# Minibinder edits against a DUF2384 domain-containing protein

The target is a DUF2384 domain-containing protein from Burkholderiales.

Target sequence: MRIFLSHVAGGGEVDPDAFTRIFRVDPADRISIIKSGVKPEAFGVIARHMDRTREQLGKTLGLSVTTIDRKQKAGENLSPEQSERVVAMAKLIGQVQAMVEESGDPEGFDAAHWLGRWLDEPLPALGGQRPADFMDTAEGRELVSRLLAMAQSGAYA

Starting design: MPSSRKTSKERKAYINSLMLSIKFASLSLESTTDPDLKAYYKDLLDEYKSALKREVKDFLKNANEDELRFLRRYERFFRKFGIDYD

Backbone model:
């Protein structure tokens, strides 16, 4: 159940399979992870791999960095609501990794870093707004996920 | 002794990143009628293509068999986007 986050502690490196795994697990398993709460360390690991500061990722996901830091020091898991936001970002990274795996040889590809850049691009489908500005709500995260999926399928051609 | 040279793995990762960026920038360019967004994505796409052309040319200078197989895998992509391959 906590397989995703057991690999992010202590090392600072994220196994690319961890993101793909959270994307591909059955929804019930993902819900179970969220309800149990993720370790606060996952937030910092994700931010680092996306080349975003903790402050930038906090703003993107609508999360208080101060609260995350406090819970990390106290050895507490994030709340289910906080965990859902962190898991949603991990899932989106896994979606991008899966896209590259499906299209060819993914050797060395860093989906977290690529997504960190793409989230700041002004999209026509968003009226020139950035995907990052939509990631603080569940509706917005679903929209961003759909935009990535539609682009991969070539539906716009 | 400086060790600033990229490994084969790092170069493949960068090529993969550029190809994904080109795909998304191209789709955005095709899907907008806003002149400001068209100009933005035209410039961005040109920048990504130029970077990919440079990286592929450099990769080919000393390519081993594994690296040539990697590039051949994306030959259709390179043709579609005008990336020189030889």
């Amino acid at each position: 159940m906590r397989i995703f986050l057991s690999h992010v502690a202590g090392g600072g490196e994220v196994d690319p399979d961890a993101f793909t795994r959270i994307f591909r697990v059955d929804p019930a398993d993902r819900i179970s992870i969220i309800k149990s709460g993720v370790k606060p360390e996952a937030f910092g690991v994700i931010a680092r791999h996306m080349d975003r500061t903790r402050e930038q990722l906090g703003k993107t996901l609508g999360l208080s960095v101060t609260t995350i830091d406090r819970k990390q020091k106290a050895g507490e898991n994030l709340s289910p609501e906080q965990s859902e936001r962190v898991v949603a970002m991990a899932k989106l990274i896994g979606q991008v990794q899966a896209m590259v795996e499906e299209s060819g040889d993914p050797e060395g590809f860093d989906a977290a870093h690529w997504l960190g850049r793409w989230l700041d691009e002004p999209l026509p489908a968003l009226g020139g707004q950035r995907p990052a500005d939509f990631m603080d709500t569940a509706e917005g995260r679903e929209l961003v996920s759909r935009l990535l999926a539609m682009a991969q399928s070539g539906a716009y051609a | 002794m400086p060790s600033s040279r990229k490994t084969s793995k790092e170069r493949k990762a960068y090529i993969n990143s550029l190809m994904l960026s080109i795909k998304f920038a191209s789709l955005s360019l095709e899907s907008t009628t806003d002149p400001d967004l068209k100009a933005y994505y035209k410039d961005l796409l040109d920048e990504y293509k130029s970077a990919l052309k440079r990286e592929v040319k450099d990769f080919l200078k000393n390519a081993n068999e594994d690296e040539l197989r990697f590039l051949r895998r994306y030959e259709r992509f390179f043709r579609k986007f005008g990336i020189d391959y030889d």

All structures and all effects on binding described here were computed, and none was measured in an experiment.

## Helix 1 beside E107 and G108

The first variant carried K9R + K12R + L27I, all on the binder's helix 1. In the starting design, which served as the first baseline, K9 lay against the target's loop residues E107 and G108. K12 touched E107 and formed a salt bridge with it, while L27, farther along the helix, rested on the target's A151 and Y156. The variant ranked worse, so the baseline was kept. R9 held the same two neighbors, but R12 touched E107 without the salt bridge, and I27 kept A151 and lost Y156. Arginine has the same positive charge as lysine, so charge alone does not explain the drop; the lost contacts may have contributed, but the three edits cannot be separated.

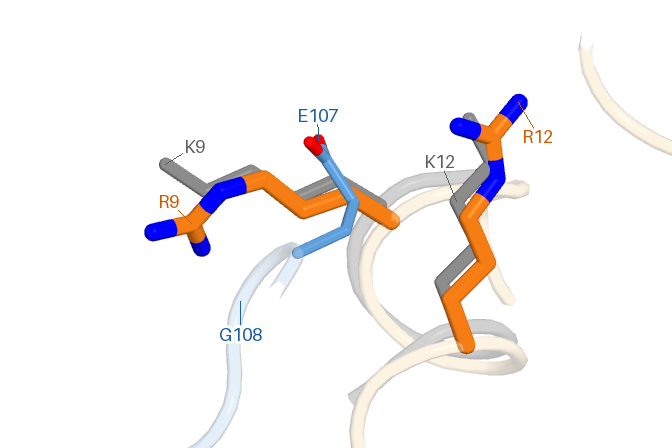
K9R and K12R, with the old side chains in gray, the new ones in orange and the target's E107 and G108 in blue. Here and below, any dashes link polar atoms that lie close in one sampled model; the text counts only contacts that most of the models share.

## Helix 2 near E121

The next variant had a single edit, Y48D, on the binder's helix 2. Y48 sat at the margin of the interface, where it only grazed the target's E121. The edit was predicted to impair binding, and the baseline did not change. D48 had no lasting contact with the target. A likely reason is charge: aspartate is negative, as is E121, so the edit gave up a slight aromatic contact and put an acid near another acid.

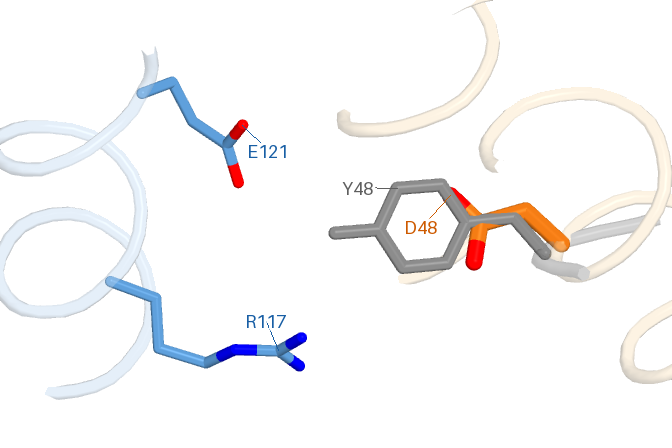
Y48D, with the target's R117 and E121.

## Helix 3 beside G104 and D105

K6M + Y74H came next. K6, in the loop before helix 1, had no steady contact with the target. Y74, on helix 3, lay against the target's G104, and its side chain hydrogen-bonded to the backbone of D105. The pair ranked worse than the baseline and was not carried forward. M6 still touched nothing steadily, and H74 merely brushed S103 and G104, without the hydrogen bond. The weaker contact at position 74 could be part of the cause, but with two edits made together that remained open.

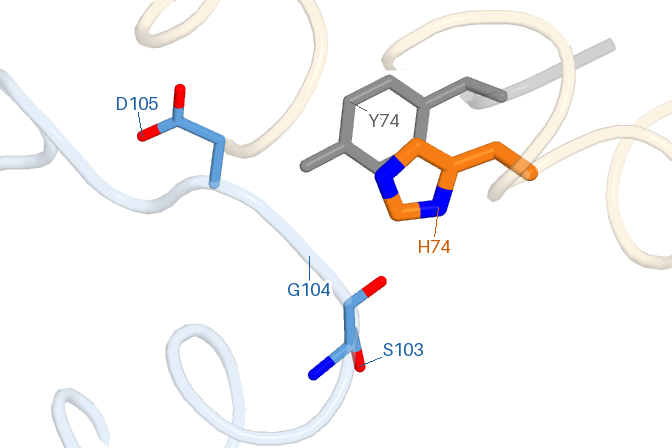
Y74H, with the target's S103, G104 and D105.

The following variant made Y74H alone, in the same baseline. The residue being replaced was again the tyrosine that touched G104 and hydrogen-bonded to the backbone of D105. This time the edit was predicted to be tolerated: the variant ranked about level with the baseline, which stayed in place. H74 kept only a light touch on S103. The contacts lost here seem to have counted for little in the prediction. The drop seen with K6M + Y74H therefore points toward K6M, or toward the combination, although the contacts of residue 6 show no reason for it.

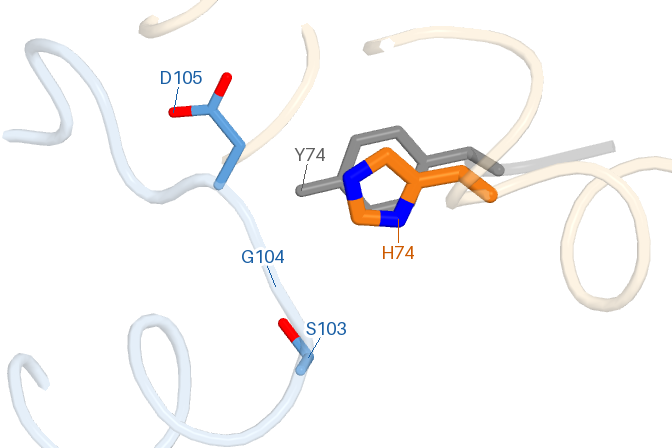
Y74H as a single edit, with the target's S103, G104 and D105.

## Helix 1 from the E107 loop to W114

K9R + S28R + L44Y combined two edits on helix 1 with one on helix 2. K9 touched the target's E107 and G108, S28 rested on P124, and L44 made slight contact with E121. The variant ranked far worse, and the baseline stood. The model gave no reliable placement for the complex, so no new contacts can be read for any of the three residues. One possible reason is the size and charge of arginine at position 28, where a small serine had sat against a proline, but the contacts cannot confirm it.

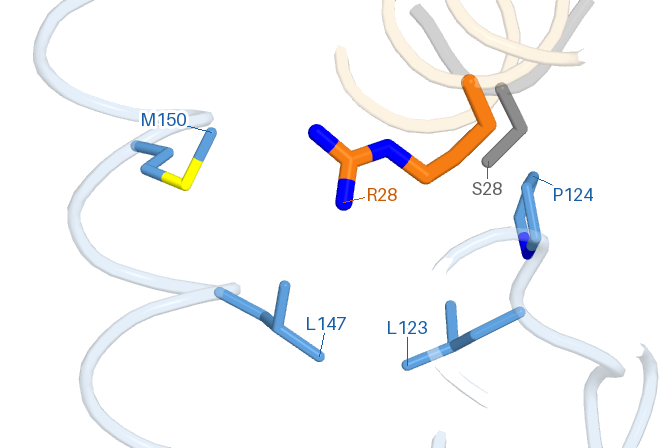
S28R, with the target's L123, P124, L147 and M150.

F24M + L27A changed two neighboring greasy residues on helix 1. F24 was among the most buried binder residues, lying against the target's M99, W114, W118, L148 and A151. L27 touched A151 and Y156. Together the edits were predicted to be advantageous, and both were carried into the new baseline. M24 rested on W114, W118, A151 and Q152, giving up M99 and L148, while A27 kept only A151. Since contacts were lost as well as gained, their number does not explain the result. Slimmer side chains may simply have fitted better against this surface, though neither edit was tested alone.

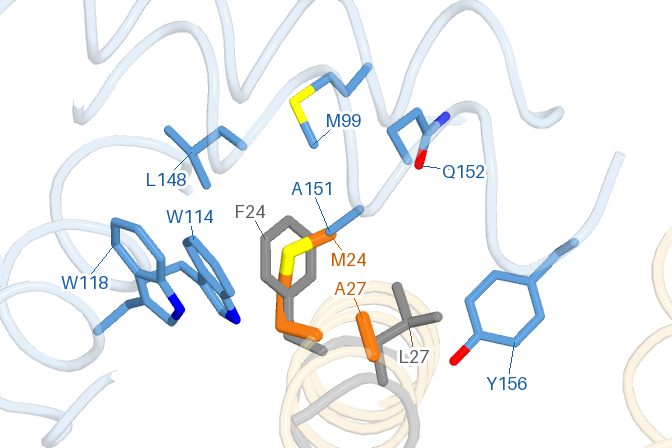
F24M and L27A, with the target's M99, W114, W118, L148, A151, Q152 and Y156.

A13R was then made in the new baseline. A13, on helix 1, was a small residue set against the target's G108. The edit was predicted to be severely damaging, and the baseline was retained. R13 reached G108, F109 and D110 and formed a salt bridge with D110. Elsewhere, K9 lost its contact with E107, N16 lost V100 and F70 lost D105. The likely reason is size: a long side chain where the helix ran close to the loop may have disturbed the neighboring contacts, at a cost the new salt bridge did not repay.

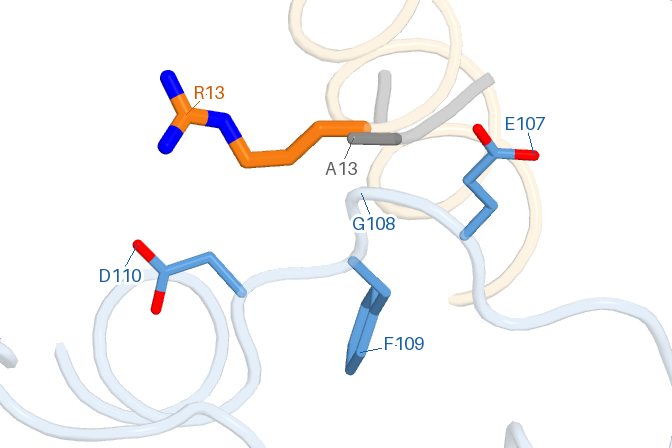
A13R, with the target's E107, G108, F109 and D110.

K9L + A27Y followed. In the baseline K9 lay against the target's E107 and G108, and the alanine now at position 27 touched A151. This variant also ranked far worse, and neither edit was kept. L9 still met E107 and G108, and Y27 still met A151; the only listed loss was the contact between the binder's Y41 and the target's P122. Contacts so little changed do not account for so large a drop. Leucine did remove a positive charge from beside the acidic E107, which may have mattered, but the effect of A27Y cannot be separated from it.

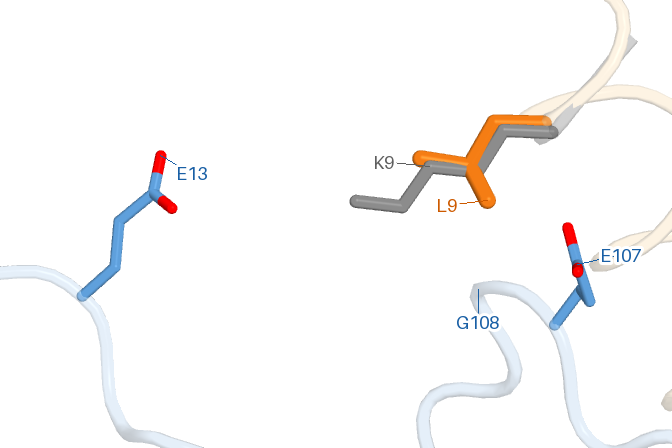
K9L, with the target's E13, E107 and G108.

S26F was a single edit on the same helix. S26 had no steady contact with the target. The exchange was predicted to be neutral, ranking about the same as the baseline, which was left unchanged. F26 made no steady contact either. A residue that does not meet the target has little direct influence on it, which is probably why even a large aromatic ring made no clear difference.

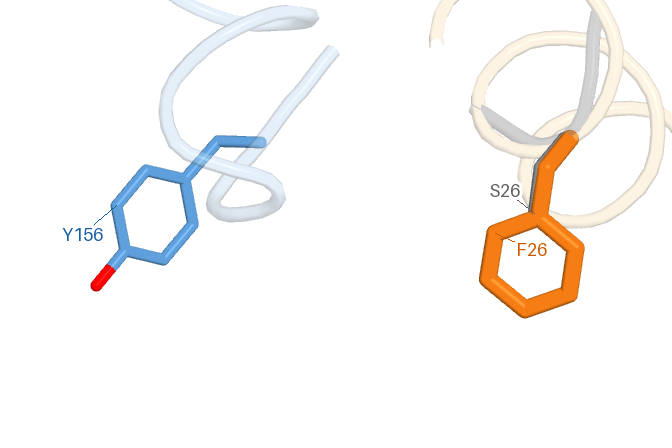
S26F, with the target's Y156.

S17Y, also a single edit, lay nearer the middle of the interface. S17 had only grazed the target's F109 and W114. The edit was predicted to improve binding, and Y17 became part of the baseline. The tyrosine lay against H113 and W114 and formed a hydrogen bond with R117, while Y41 on helix 2 lost its contact with P122. The probable gain was a broad aromatic surface beside the tryptophan, with a polar group that could also bond to R117.

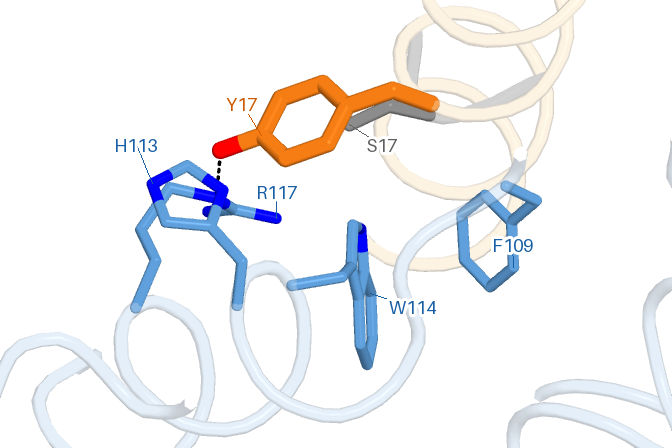
S17Y, with the target's F109, H113, W114 and R117.

## The loop from S103 to G108

A13G + L44K + R73K brought together one edit from each helix. A13 rested on the target's G108, L44 barely reached E121, and R73, on helix 3, lay against G104. The variant ranked better, and all three edits entered the baseline. At G13 the binder's backbone hydrogen-bonded with the backbone of E107. K44 still had only a faint contact with E121, and K73 formed a salt bridge with D105. N16 gained a hydrogen bond to the backbone of E107, and Y40 gained contact and a hydrogen bond with E121, though K9 no longer touched E107. Glycine's lack of a side chain may have favored the backbone contact, but the improvement belongs to the three edits jointly.

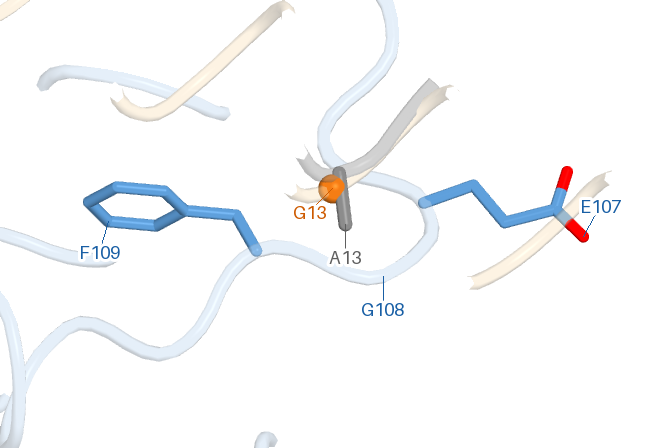
A13G, with the target's E107, G108 and F109.

Y74N returned to helix 3, as a single edit in this baseline. Y74 still touched the target's G104 and hydrogen-bonded to the backbone of D105. The variant ranked about the same, so N74 was not adopted. The asparagine had no steady contact, and the neighboring K73 lost its salt bridge with D105, while K23 on helix 1 gained a hydrogen bond to S103. As with Y74H alone, the contacts made by this tyrosine appear to have added little to the predicted binding.

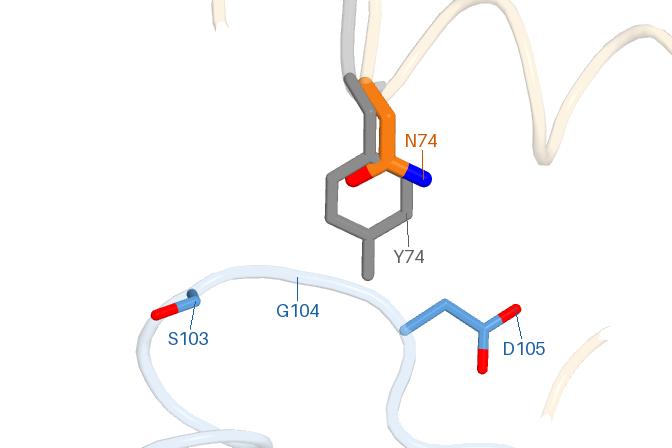
Y74N, with the target's S103, G104 and D105.

## Helix 2 along P122 and P124

L37F + Y41R changed two helix 2 residues that faced the target's proline-rich loop. L37 rested on P122 and P124. Y41 lay against P122, and its side chain hydrogen-bonded to that residue's backbone. The pair was predicted to impair binding, and the baseline stayed. F37 shifted to P124, G127 and G128. R41 formed a salt bridge with E121 and touched P124, but lost both of its contacts with P122. Y48 gained a hydrogen bond to E121 as Y40 lost one. The new charge pairing may not have made up for the flat, greasy contact between tyrosine and proline, though L37F could also have contributed.

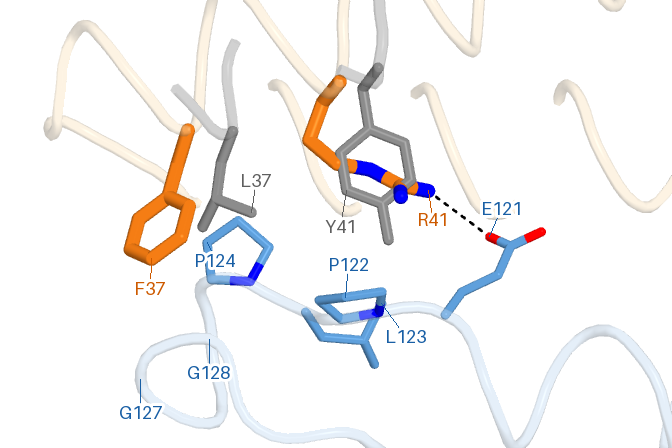
L37F and Y41R, with the target's E121, P122, L123, P124, G127 and G128.

K9T + K23R + Y41R placed the same arginine in a different combination. K9 now touched only the target's G108. K23, on helix 1, hydrogen-bonded to Q152 and lay against Q152, A155 and Y156, while Y41 held P122 as before. This variant ranked worse as well, and none of its edits was carried forward. T9 touched and hydrogen-bonded to E107. R23 gave up Q152, A155 and Y156 for a hydrogen bond to S103. R41 paired with E121 and kept the hydrogen bond to the backbone of P122, but its packing moved to P124. Lost contact around Q152 and P122 is a plausible cause, with the share of each edit unknown.

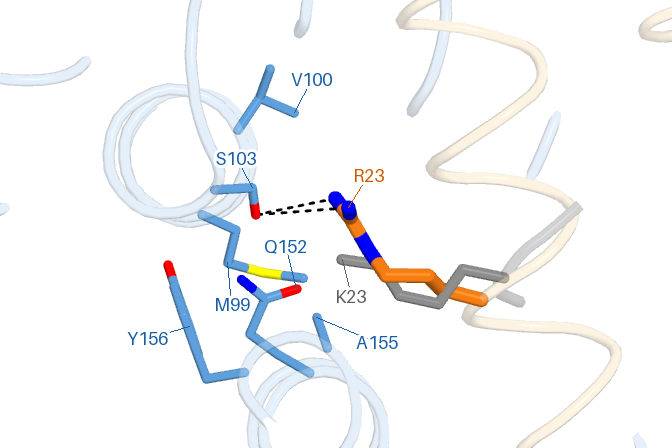
K23R, with the target's M99, V100, S103, Q152, A155 and Y156.

## Helix 1 again, and the outer edge of helix 3

K9R + Y17S put a serine back at position 17, this time in the later baseline. K9 touched the target's G108. Y17 lay against W114; its earlier contacts with H113 and R117 were no longer present. The result was level with the baseline, which was kept. R9 still met G108, S17 rested on F109, and K23 gained a hydrogen bond to S103. Arginine preserved the positive charge at position 9, which may be why that exchange did no evident harm. The tyrosine's benefit may have shrunk in this context, but the two edits could also have offset each other.

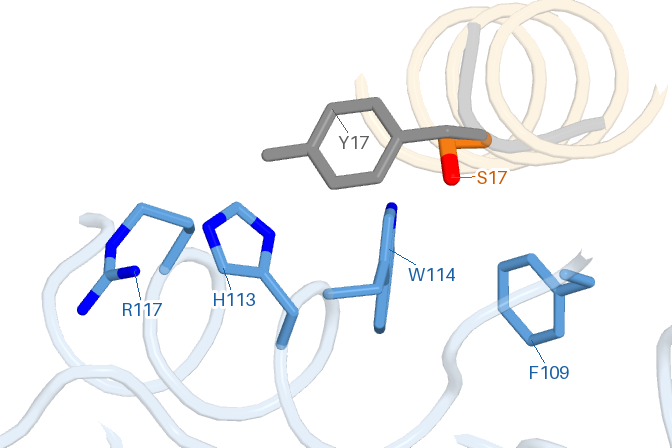
Y17S, with the target's F109, H113, W114 and R117.

S31G + A63P + Y74H lay mostly at the margins. S31, near the end of helix 1, only brushed the target's P124, and A63, in a loop, touched nothing steadily. Y74 kept its contact with G104 and its hydrogen bond to the backbone of D105. The combination was predicted to be tolerated, with no clear change in rank, and the baseline was not replaced. G31 and P63 behaved like the residues they replaced. H74 touched G104 and D105 and kept the hydrogen bond to the D105 backbone. K73 lost its salt bridge with D105, while N16 gained P106 and L20 gained V100. Histidine, like tyrosine, is an aromatic residue that can hydrogen-bond, which may explain the similar contacts.

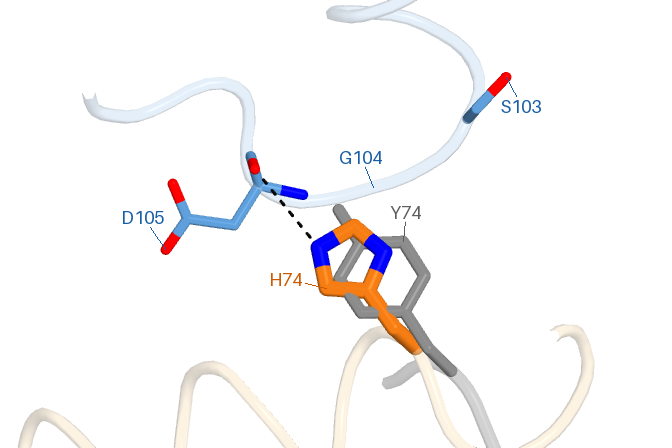
Y74H, with the target's S103, G104 and D105.

K12E + L20D + M24S altered three contact residues on helix 1. K12 held its salt bridge with the target's E107, L20 lay against F109 and W114, and M24 rested on W114, A151 and Q152. The variant ranked far worse, and the baseline remained. The model offered no trustworthy pose, so the new contacts are unknown. The chemistry suggests a reason: the edits put an acid opposite E107 and polar groups where greasy side chains had met F109 and W114. Which edit did the most damage cannot be told.

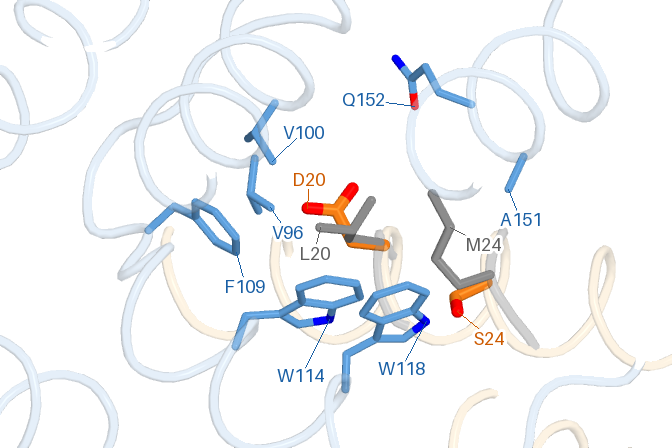
L20D and M24S, laid onto the earlier design's pose, with the target's V96, V100, F109, W114, W118, A151 and Q152.

## The best design

The best design overall was the baseline set by A13G + L44K + R73K, which also carried F24M + L27A and S17Y. It ranked far better than the starting design.

Best design: MPSSRKTSKERKGYINYLMLSIKMASASLESTTDPDLKAYYKDKLDEYKSALKREVKDFLKNANEDELRFLRKYERFFRKFGIDYD

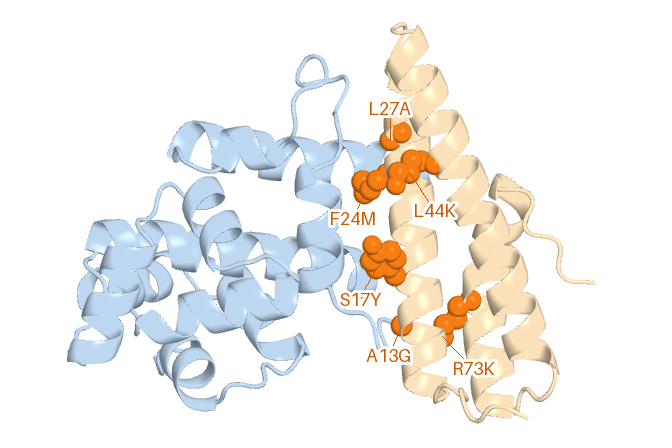
The whole complex of the best design, with the target in pale blue, the binder in pale orange and the side chains that differ from the start as orange spheres.

## What this target wants from a binder

The predictions favor a binder whose helix 1 carries most of the interface. Around the target's W114 and A151, they favor greasy side chains of modest size: L20, M24 and A27. The smaller pair at 24 and 27 ranked better than phenylalanine and leucine, though only as a pair. Acidic or polar replacements at 20 and 24 are best avoided, with the caution that they were tried alongside K12E. Tyrosine at 17 helped when introduced alone, but its later loss, together with K9R, made no clear difference.

Beside the acidic E107, the predictions favor lysine at 12, where its salt bridge is kept. A positive residue at 9 also looks sensible, but every edit there came with others. Position 13 wants to be very small: arginine was strongly disfavored even with a new salt bridge, while glycine belonged to an improving set.

On helix 2, L37 and Y41 suit the prolines P122 and P124. Both variants with arginine at 41 ranked worse despite pairing with E121, though neither tested it alone. An acid at 48, near E121, is also disfavored.

Helix 3 is more forgiving. K73 can pair with D105, but variants that lost this salt bridge held their rank. At 74, tyrosine, histidine and asparagine were nearly interchangeable. The broader lesson is that a new salt bridge or hydrogen bond is no guarantee of a better prediction if it costs a close fit elsewhere.